# A minibinder against a Bacillales hydrolase

The surface this binder covers is a patch of strands and neighbouring loops on a hydrolase from Bacillales, where nonpolar side chains lie among polar ones. The binder is a helical protein of 85 residues. Every structure and binding change here is computed from a model of the interface, not measured.

Target sequence: MKNDCNKCDKPNKHHEKDSNSCKGCICDQLRRLQVQTEVDVFLSGGNVLEDVVFINLDQNNCCAFFNDPTTEPGSTLIIDCQFIQAIRIEAD

Starting binder: SAEEMLAERQARLNPNLEKIEELIAPGKKPSKEEIREALKKVALVRTFITGVRSSSSKQFIRDAEARLQRLDTLAKRLKAEADAQ

Each round mutates the parent, meaning the best design so far, and is compared with it. Residues belong to the binder unless assigned to the target.

## Helices 1 and 2 against the strands and loops

Q: Arg12 in helix 1 rests on target Val35, and Thr50 in helix 2 on target Phe65. Assume p.Arg12Ala/p.Thr50Ile is introduced. Is binding predicted to drop?

A: No, it is predicted to rise, and this becomes the parent. The Ala12 backbone hydrogen-bonds to target Gln36, Ile50 meets target Thr76, and Arg9 gains contacts. A more nonpolar position 50 or extra room for Arg9 may help, but the mutations are not tested separately.

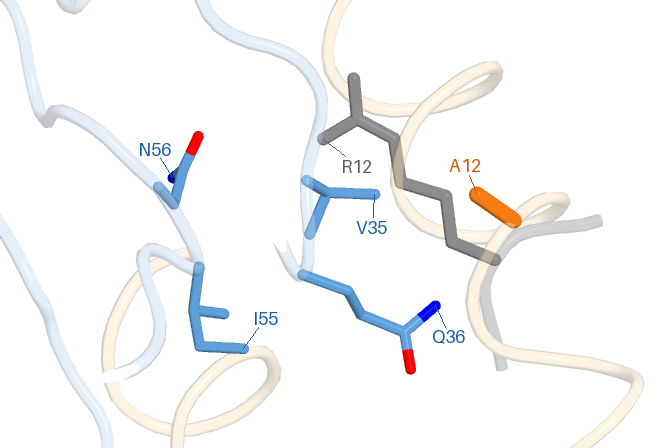
Position 12 in p.Arg12Ala, with the old side chain gray, the new one orange, and target Val35, Gln36, Ile55 and Asn56 blue. In every panel, a dashed line is a polar contact in that particular model; some don't hold up in repeat predictions, and the text doesn't count them.

Q: In helix 2, Lys40 grazes target Pro73, while Ala43 lies against target Pro73 and Gly74 and bonds through its backbone to target Asn67. Does p.Lys40Leu/p.Ala43Leu strengthen, weaken or preserve binding?

A: It weakens it, by this estimate, so the parent stays. Leu43 keeps the backbone bond but leaves target Gly74, and Asn16 and Ser54 lose their hydrogen bonds to the target. Leucine may be too bulky at 43.

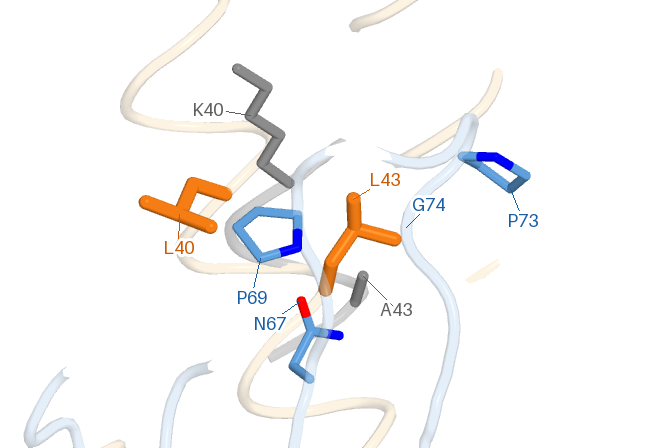
The p.Lys40Leu/p.Ala43Leu pair beside target Asn67, Pro69, Pro73 and Gly74.

Q: Arg9 in helix 1 hydrogen-bonds to target Asn56 and the backbone of target Leu30, Arg31 and Leu33, and touches target Val35 and Phe54. Lys40 skims target Pro73. Does p.Arg9Met/p.Lys40Met push affinity up or down?

A: Far down, in the prediction, and the model cannot place the variant reliably. Methionine cannot supply arginine's side-chain hydrogen bonds, a plausible cause, though Met40 may contribute.

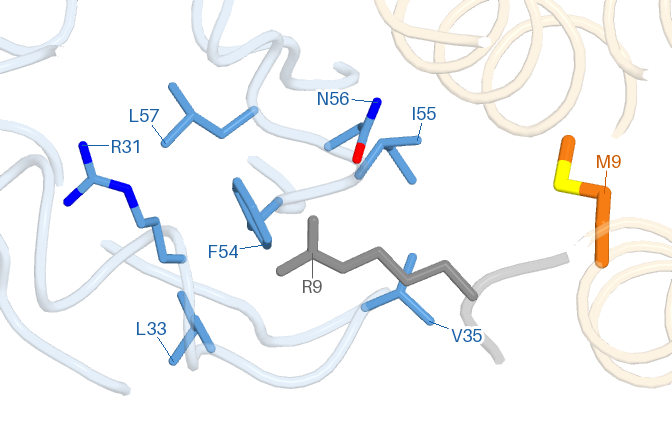
The p.Arg9Met mutation overlaid on the parent's pose, near target Arg31, Leu33, Val35, Phe54 and Asn56.

Q: Val52 in helix 2 just reaches target Asn56, and Ser56 in the following loop has no stable partner. Is binding enhanced by p.Val52Ile/p.Ser56Ala?

A: Yes, predicted binding is greatly enhanced, and both mutations carry forward. Neither residue gains a contact, so local contacts do not explain it. Elsewhere, Glu8 meets target Val35, and Arg9 shifts from target Leu30, Arg31 and Phe54 toward target Ile55 and Asn56.

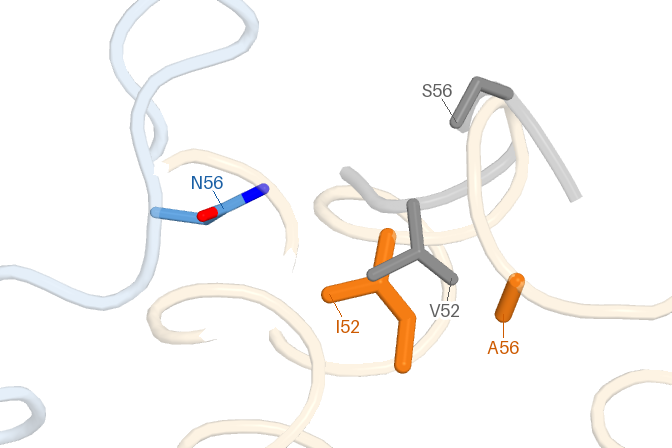
The p.Val52Ile/p.Ser56Ala pair with target Asn56.

## The middle of helix 2 and its surroundings

Q: Ala43 contacts target Asn67 and Gly74, and Phe48 sits against target Val35, Gln36 and Ile55. Briefly: p.Ala43Phe/p.Phe48Asn and binding?

A: It severely impairs predicted binding, leaving no dependable placement. Asparagine probably gives up nonpolar packing at 48, while phenylalanine may crowd the target loop beside 43.

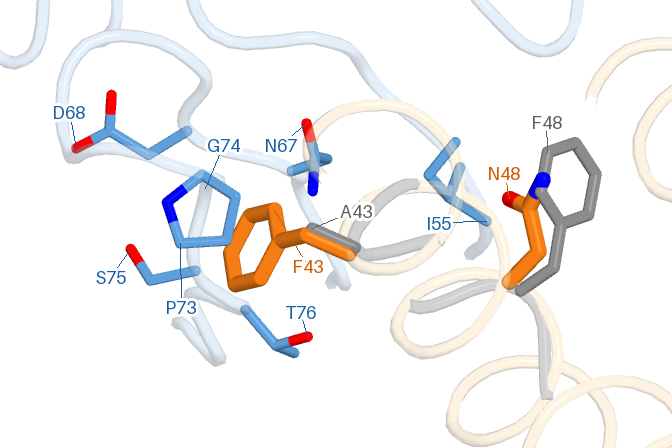
The p.Ala43Phe/p.Phe48Asn pair overlaid on the parent's pose, near target Ile55, Asn67, Pro73 and Gly74.

Q: In helix 2, Glu37 has no lasting target contact, and the Gly51 backbone hydrogen-bonds to target Asn56. What does p.Glu37Lys/p.Gly51Ala do to affinity?

A: It lowers predicted affinity sharply. Lys37 remains unengaged, while Ala51 presses on target Asn56 and Phe65 in place of the hydrogen bond. Even a methyl group may prevent close approach here, although the charge reversal at 37 could also matter.

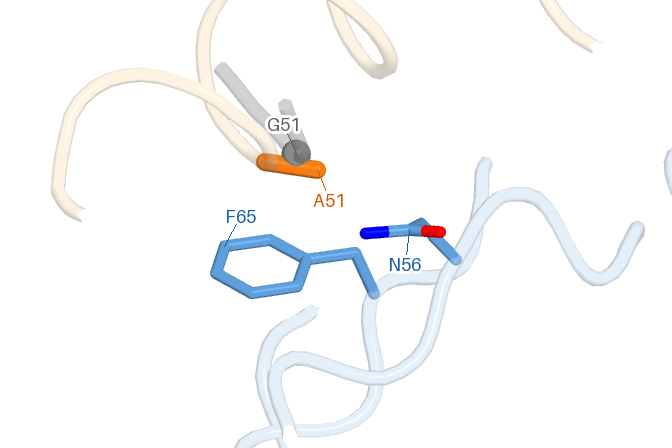
The p.Gly51Ala mutation beside target Asn56 and Phe65.

Q: Met5 in helix 1 brushes target Arg31, Asn56, Leu57 and Gln59, and Phe48 covers target Val35, Gln36 and Ile55. Assume p.Met5Glu/p.Phe48Val is introduced. Is binding predicted to drop?

A: Yes, it is predicted to drop steeply, with no convincing bound arrangement. Valine is nonpolar but probably too short to replace the ring. The new charge at 5 may add to the cost.

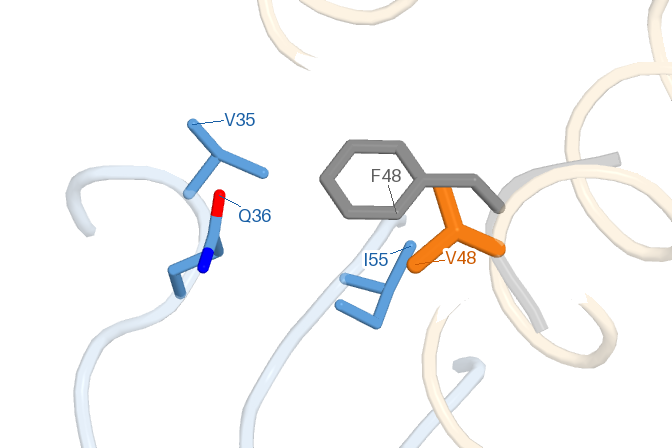
The p.Phe48Val mutation overlaid on the parent's pose, with target Val35, Gln36 and Ile55.

Q: Phe48 has those same partners, and Ser54, just past helix 2, hydrogen-bonds to target Asp58. Does p.Phe48Tyr/p.Ser54Lys strengthen, weaken or preserve binding?

A: It weakens it, by this estimate. Tyr48 stays on target Val35 and Ile55 and hydrogen-bonds to target Gln36, but Lys54 only grazes target Asp58 and Asn61. Despite its opposite charge, lysine seems a poor substitute for serine's short bond to the aspartate.

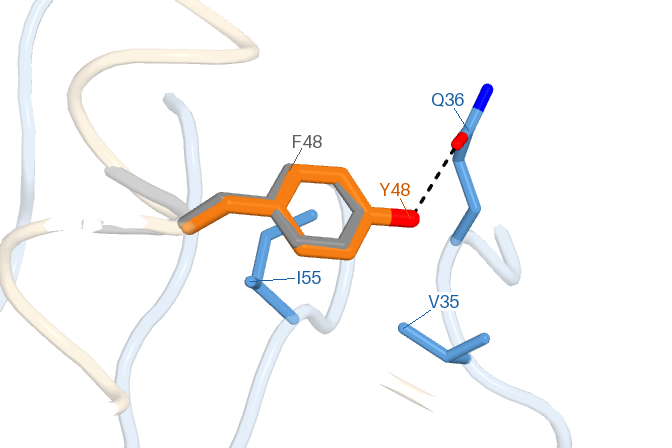
The p.Phe48Tyr mutation among target Val35, Gln36 and Ile55.

## Helix 1 and the flanks of the helix 2 contact

Q: Arg9 now lies on target Val35 and Asn56, hydrogen-bonding to the latter and to the target Ile55 backbone. Ser54 bonds to target Asp58. Does p.Arg9Asn/p.Ser54Thr push affinity up or down?

A: Down, the model predicts. Asn9 keeps only the bond to target Ile55, and Thr54 hardly reaches target Asp58. Lost hydrogen bonds at either position could be responsible.

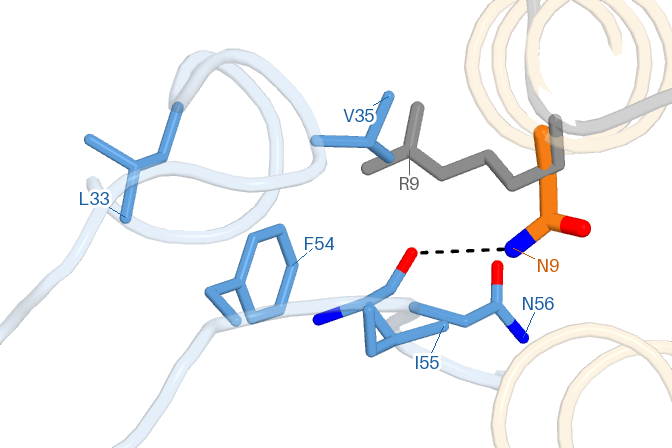
The p.Arg9Asn mutation near target Leu33, Val35, Phe54, Ile55 and Asn56.

Q: Lys40 lightly touches target Pro73, and Leu44 in helix 2 rests on target Asn67. Is binding enhanced by p.Lys40Gly/p.Leu44Val?

A: No, predicted binding is greatly diminished. Val44 still meets target Asn67, Gly40 has no stable partner, and Glu8 and Phe48 lose target Val35. Both new residues favor helices less than the old ones, which may unsettle helix 2.

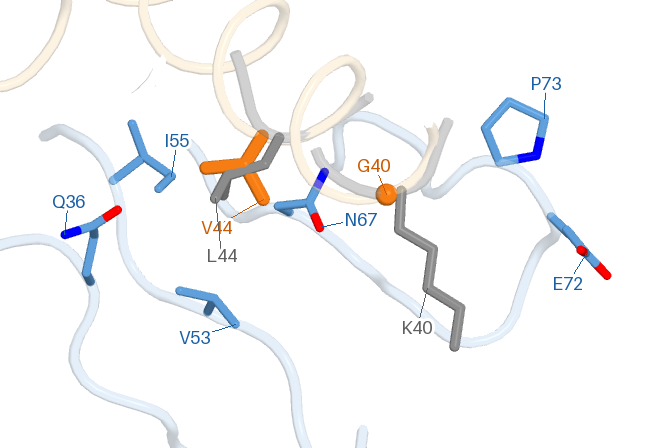
The p.Lys40Gly/p.Leu44Val pair near target Val53, Ile55, Asn67 and Pro73.

Q: Met5 skims the target around its Asn56, and Arg9 engages target Val35, Ile55 and Asn56. Briefly: p.Met5Lys/p.Arg9Asn and binding?

A: It impairs modelled binding. Lys5 gains a hydrogen bond to the target Leu33 backbone, and Asn9 retains arginine's contacts except the hydrogen bond to target Asn56. Arginine's reach may matter more than the added bond.

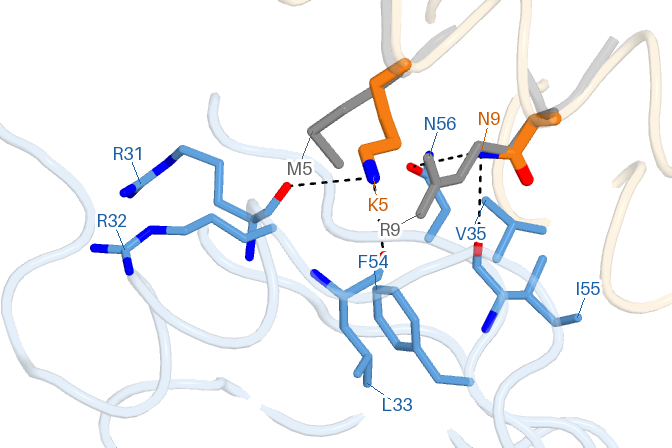
The p.Met5Lys/p.Arg9Asn pair near target Arg31, Leu33, Val35, Ile55 and Asn56.

Q: Pro15 in helix 1 has no stable target partner. Ala43 touches target Gly74 and bonds through its backbone to target Asn67. What does p.Pro15Gln/p.Ala43Ser do to affinity?

A: It raises predicted affinity, making this the parent. Ser43 keeps alanine's contacts and adds a hydrogen bond to target Asn67, while Leu44 gains target Val53. A small hydroxyl seems to suit this spot. Gln15 stays unengaged, but removing proline may steady helix 1.

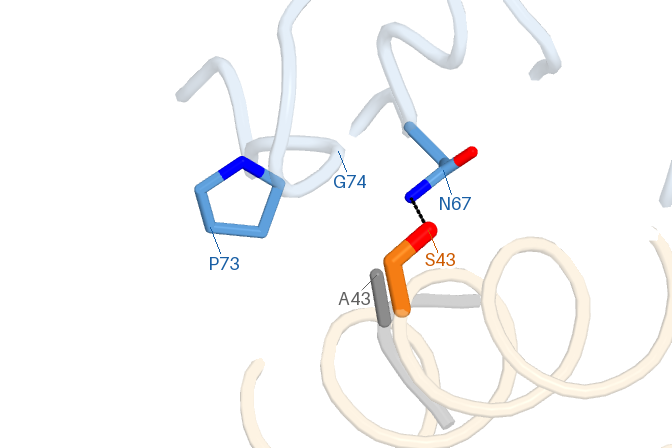
The p.Ala43Ser mutation beside target Asn67, Pro73 and Gly74.

## The nonpolar face of helix 2 and the neighbouring helices

Q: Ile50 lies against target Phe65 and Thr76, and Ile52 brushes target Asn56. Assume p.Ile50Val/p.Ile52Thr is introduced. Is binding predicted to drop?

A: No, it is predicted to stay about level, and the parent is kept. Both residues hold the same contacts, suggesting that slightly smaller branched side chains suffice.

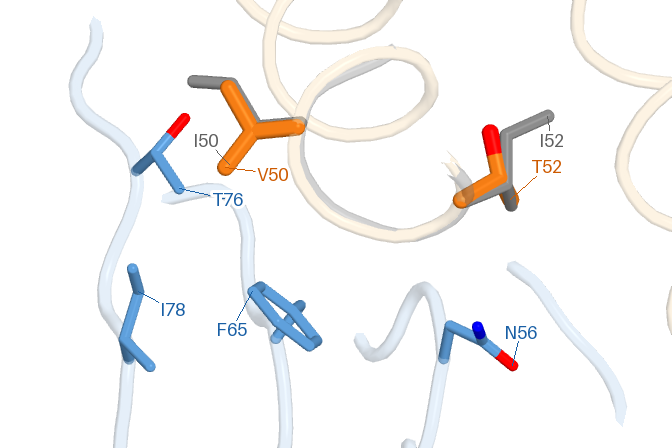
The p.Ile50Val/p.Ile52Thr pair with target Asn56, Phe65, Thr76 and Ile78.

Q: Leu44 touches target Val53 and Asn67, and Phe48 touches target Val35, Gln36 and Ile55. Does p.Leu44Trp/p.Phe48Glu strengthen, weaken or preserve binding?

A: It weakens it greatly, by this estimate, and no trustworthy complex emerges. Glutamate would put a charge against nonpolar side chains, and tryptophan may not fit at 44.

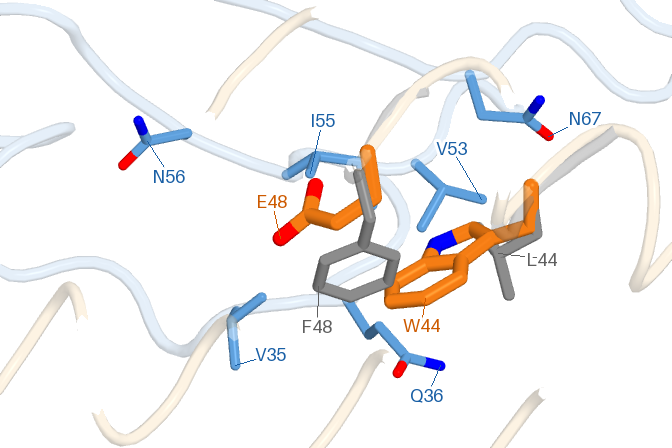
The p.Leu44Trp/p.Phe48Glu pair overlaid on the parent's pose, near target Val35, Val53, Ile55 and Asn67.

Q: Asp72 and Asp83 in helix 3 make no lasting target contact. Does p.Asp72Glu/p.Asp83Glu push affinity up or down?

A: Neither direction, the prediction suggests, so the parent stays. The glutamates keep the charge and also remain off the target, which probably explains the indifference.

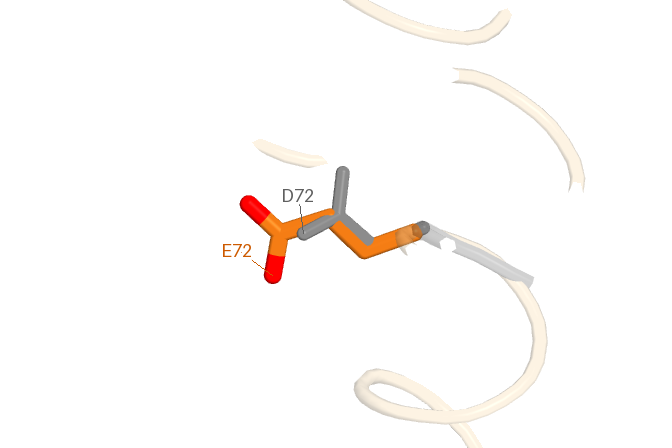
The p.Asp72Glu mutation, with no target residue near enough to draw.

Q: Arg9 engages target Val35, Ile55 and Asn56, and Ile50 rests on target Phe65 and Thr76. Is binding enhanced by p.Arg9Asn/p.Ile50Trp?

A: No, computed binding is greatly diminished. Asn9 touches only target Asn56, without hydrogen bonds. Trp50 keeps isoleucine's partners, but Leu44 loses target Val53. The drop exceeds those of the other Asn9 variants, so tryptophan's bulk may add strain.

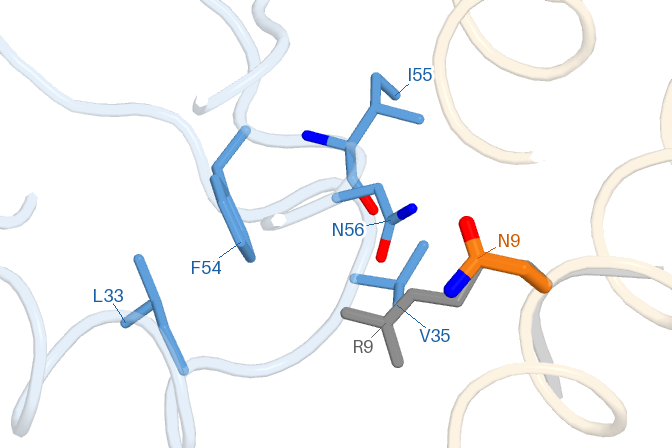
The p.Arg9Asn mutation with target Leu33, Val35, Phe54, Ile55 and Asn56.

## The whole interface

The best design carries p.Arg12Ala/p.Pro15Gln/p.Ala43Ser/p.Thr50Ile/p.Val52Ile/p.Ser56Ala. It is predicted to bind far better than the start, with a confidently modelled interface.

Its sequence: SAEEMLAERQAALNQNLEKIEELIAPGKKPSKEEIREALKKVSLVRTFIIGIRSSASKQFIRDAEARLQRLDTLAKRLKAEADAQ

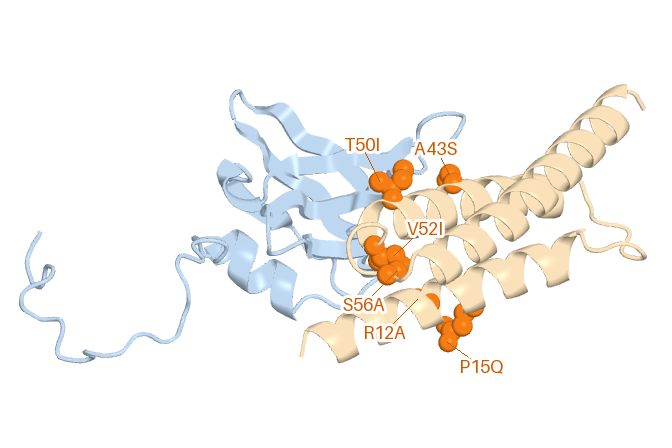
The whole complex, with the target pale blue, the binder pale orange, and side chains that differ from the start as orange spheres.

The predictions favor a helix 2 that lays nonpolar side chains on the target's strands: leucine at 44, phenylalanine at 48, and isoleucine or valine at 50. Among them, Thr47, never mutated, touches target Ile55, Phe65 and Phe66 and hydrogen-bonds to target Asn67 and Thr76.

Around this core, they favor hydrogen-bonding residues of suitable length. Long Arg9 reaches target Ile55 and Asn56, and the untested Asn16 meets target Gln36. Small Ser43, Gly51 and Ser54 bond to target Asn67, Asn56 and Asp58, respectively.

They disfavor bulk at 43, a side chain at 51, a small or charged residue at 48, tryptophan at 44 or 50, replacing Arg9 or Ser54, and poor helix formers at 40 and 44. Because the mutations come in pairs, each single-position preference remains an inference.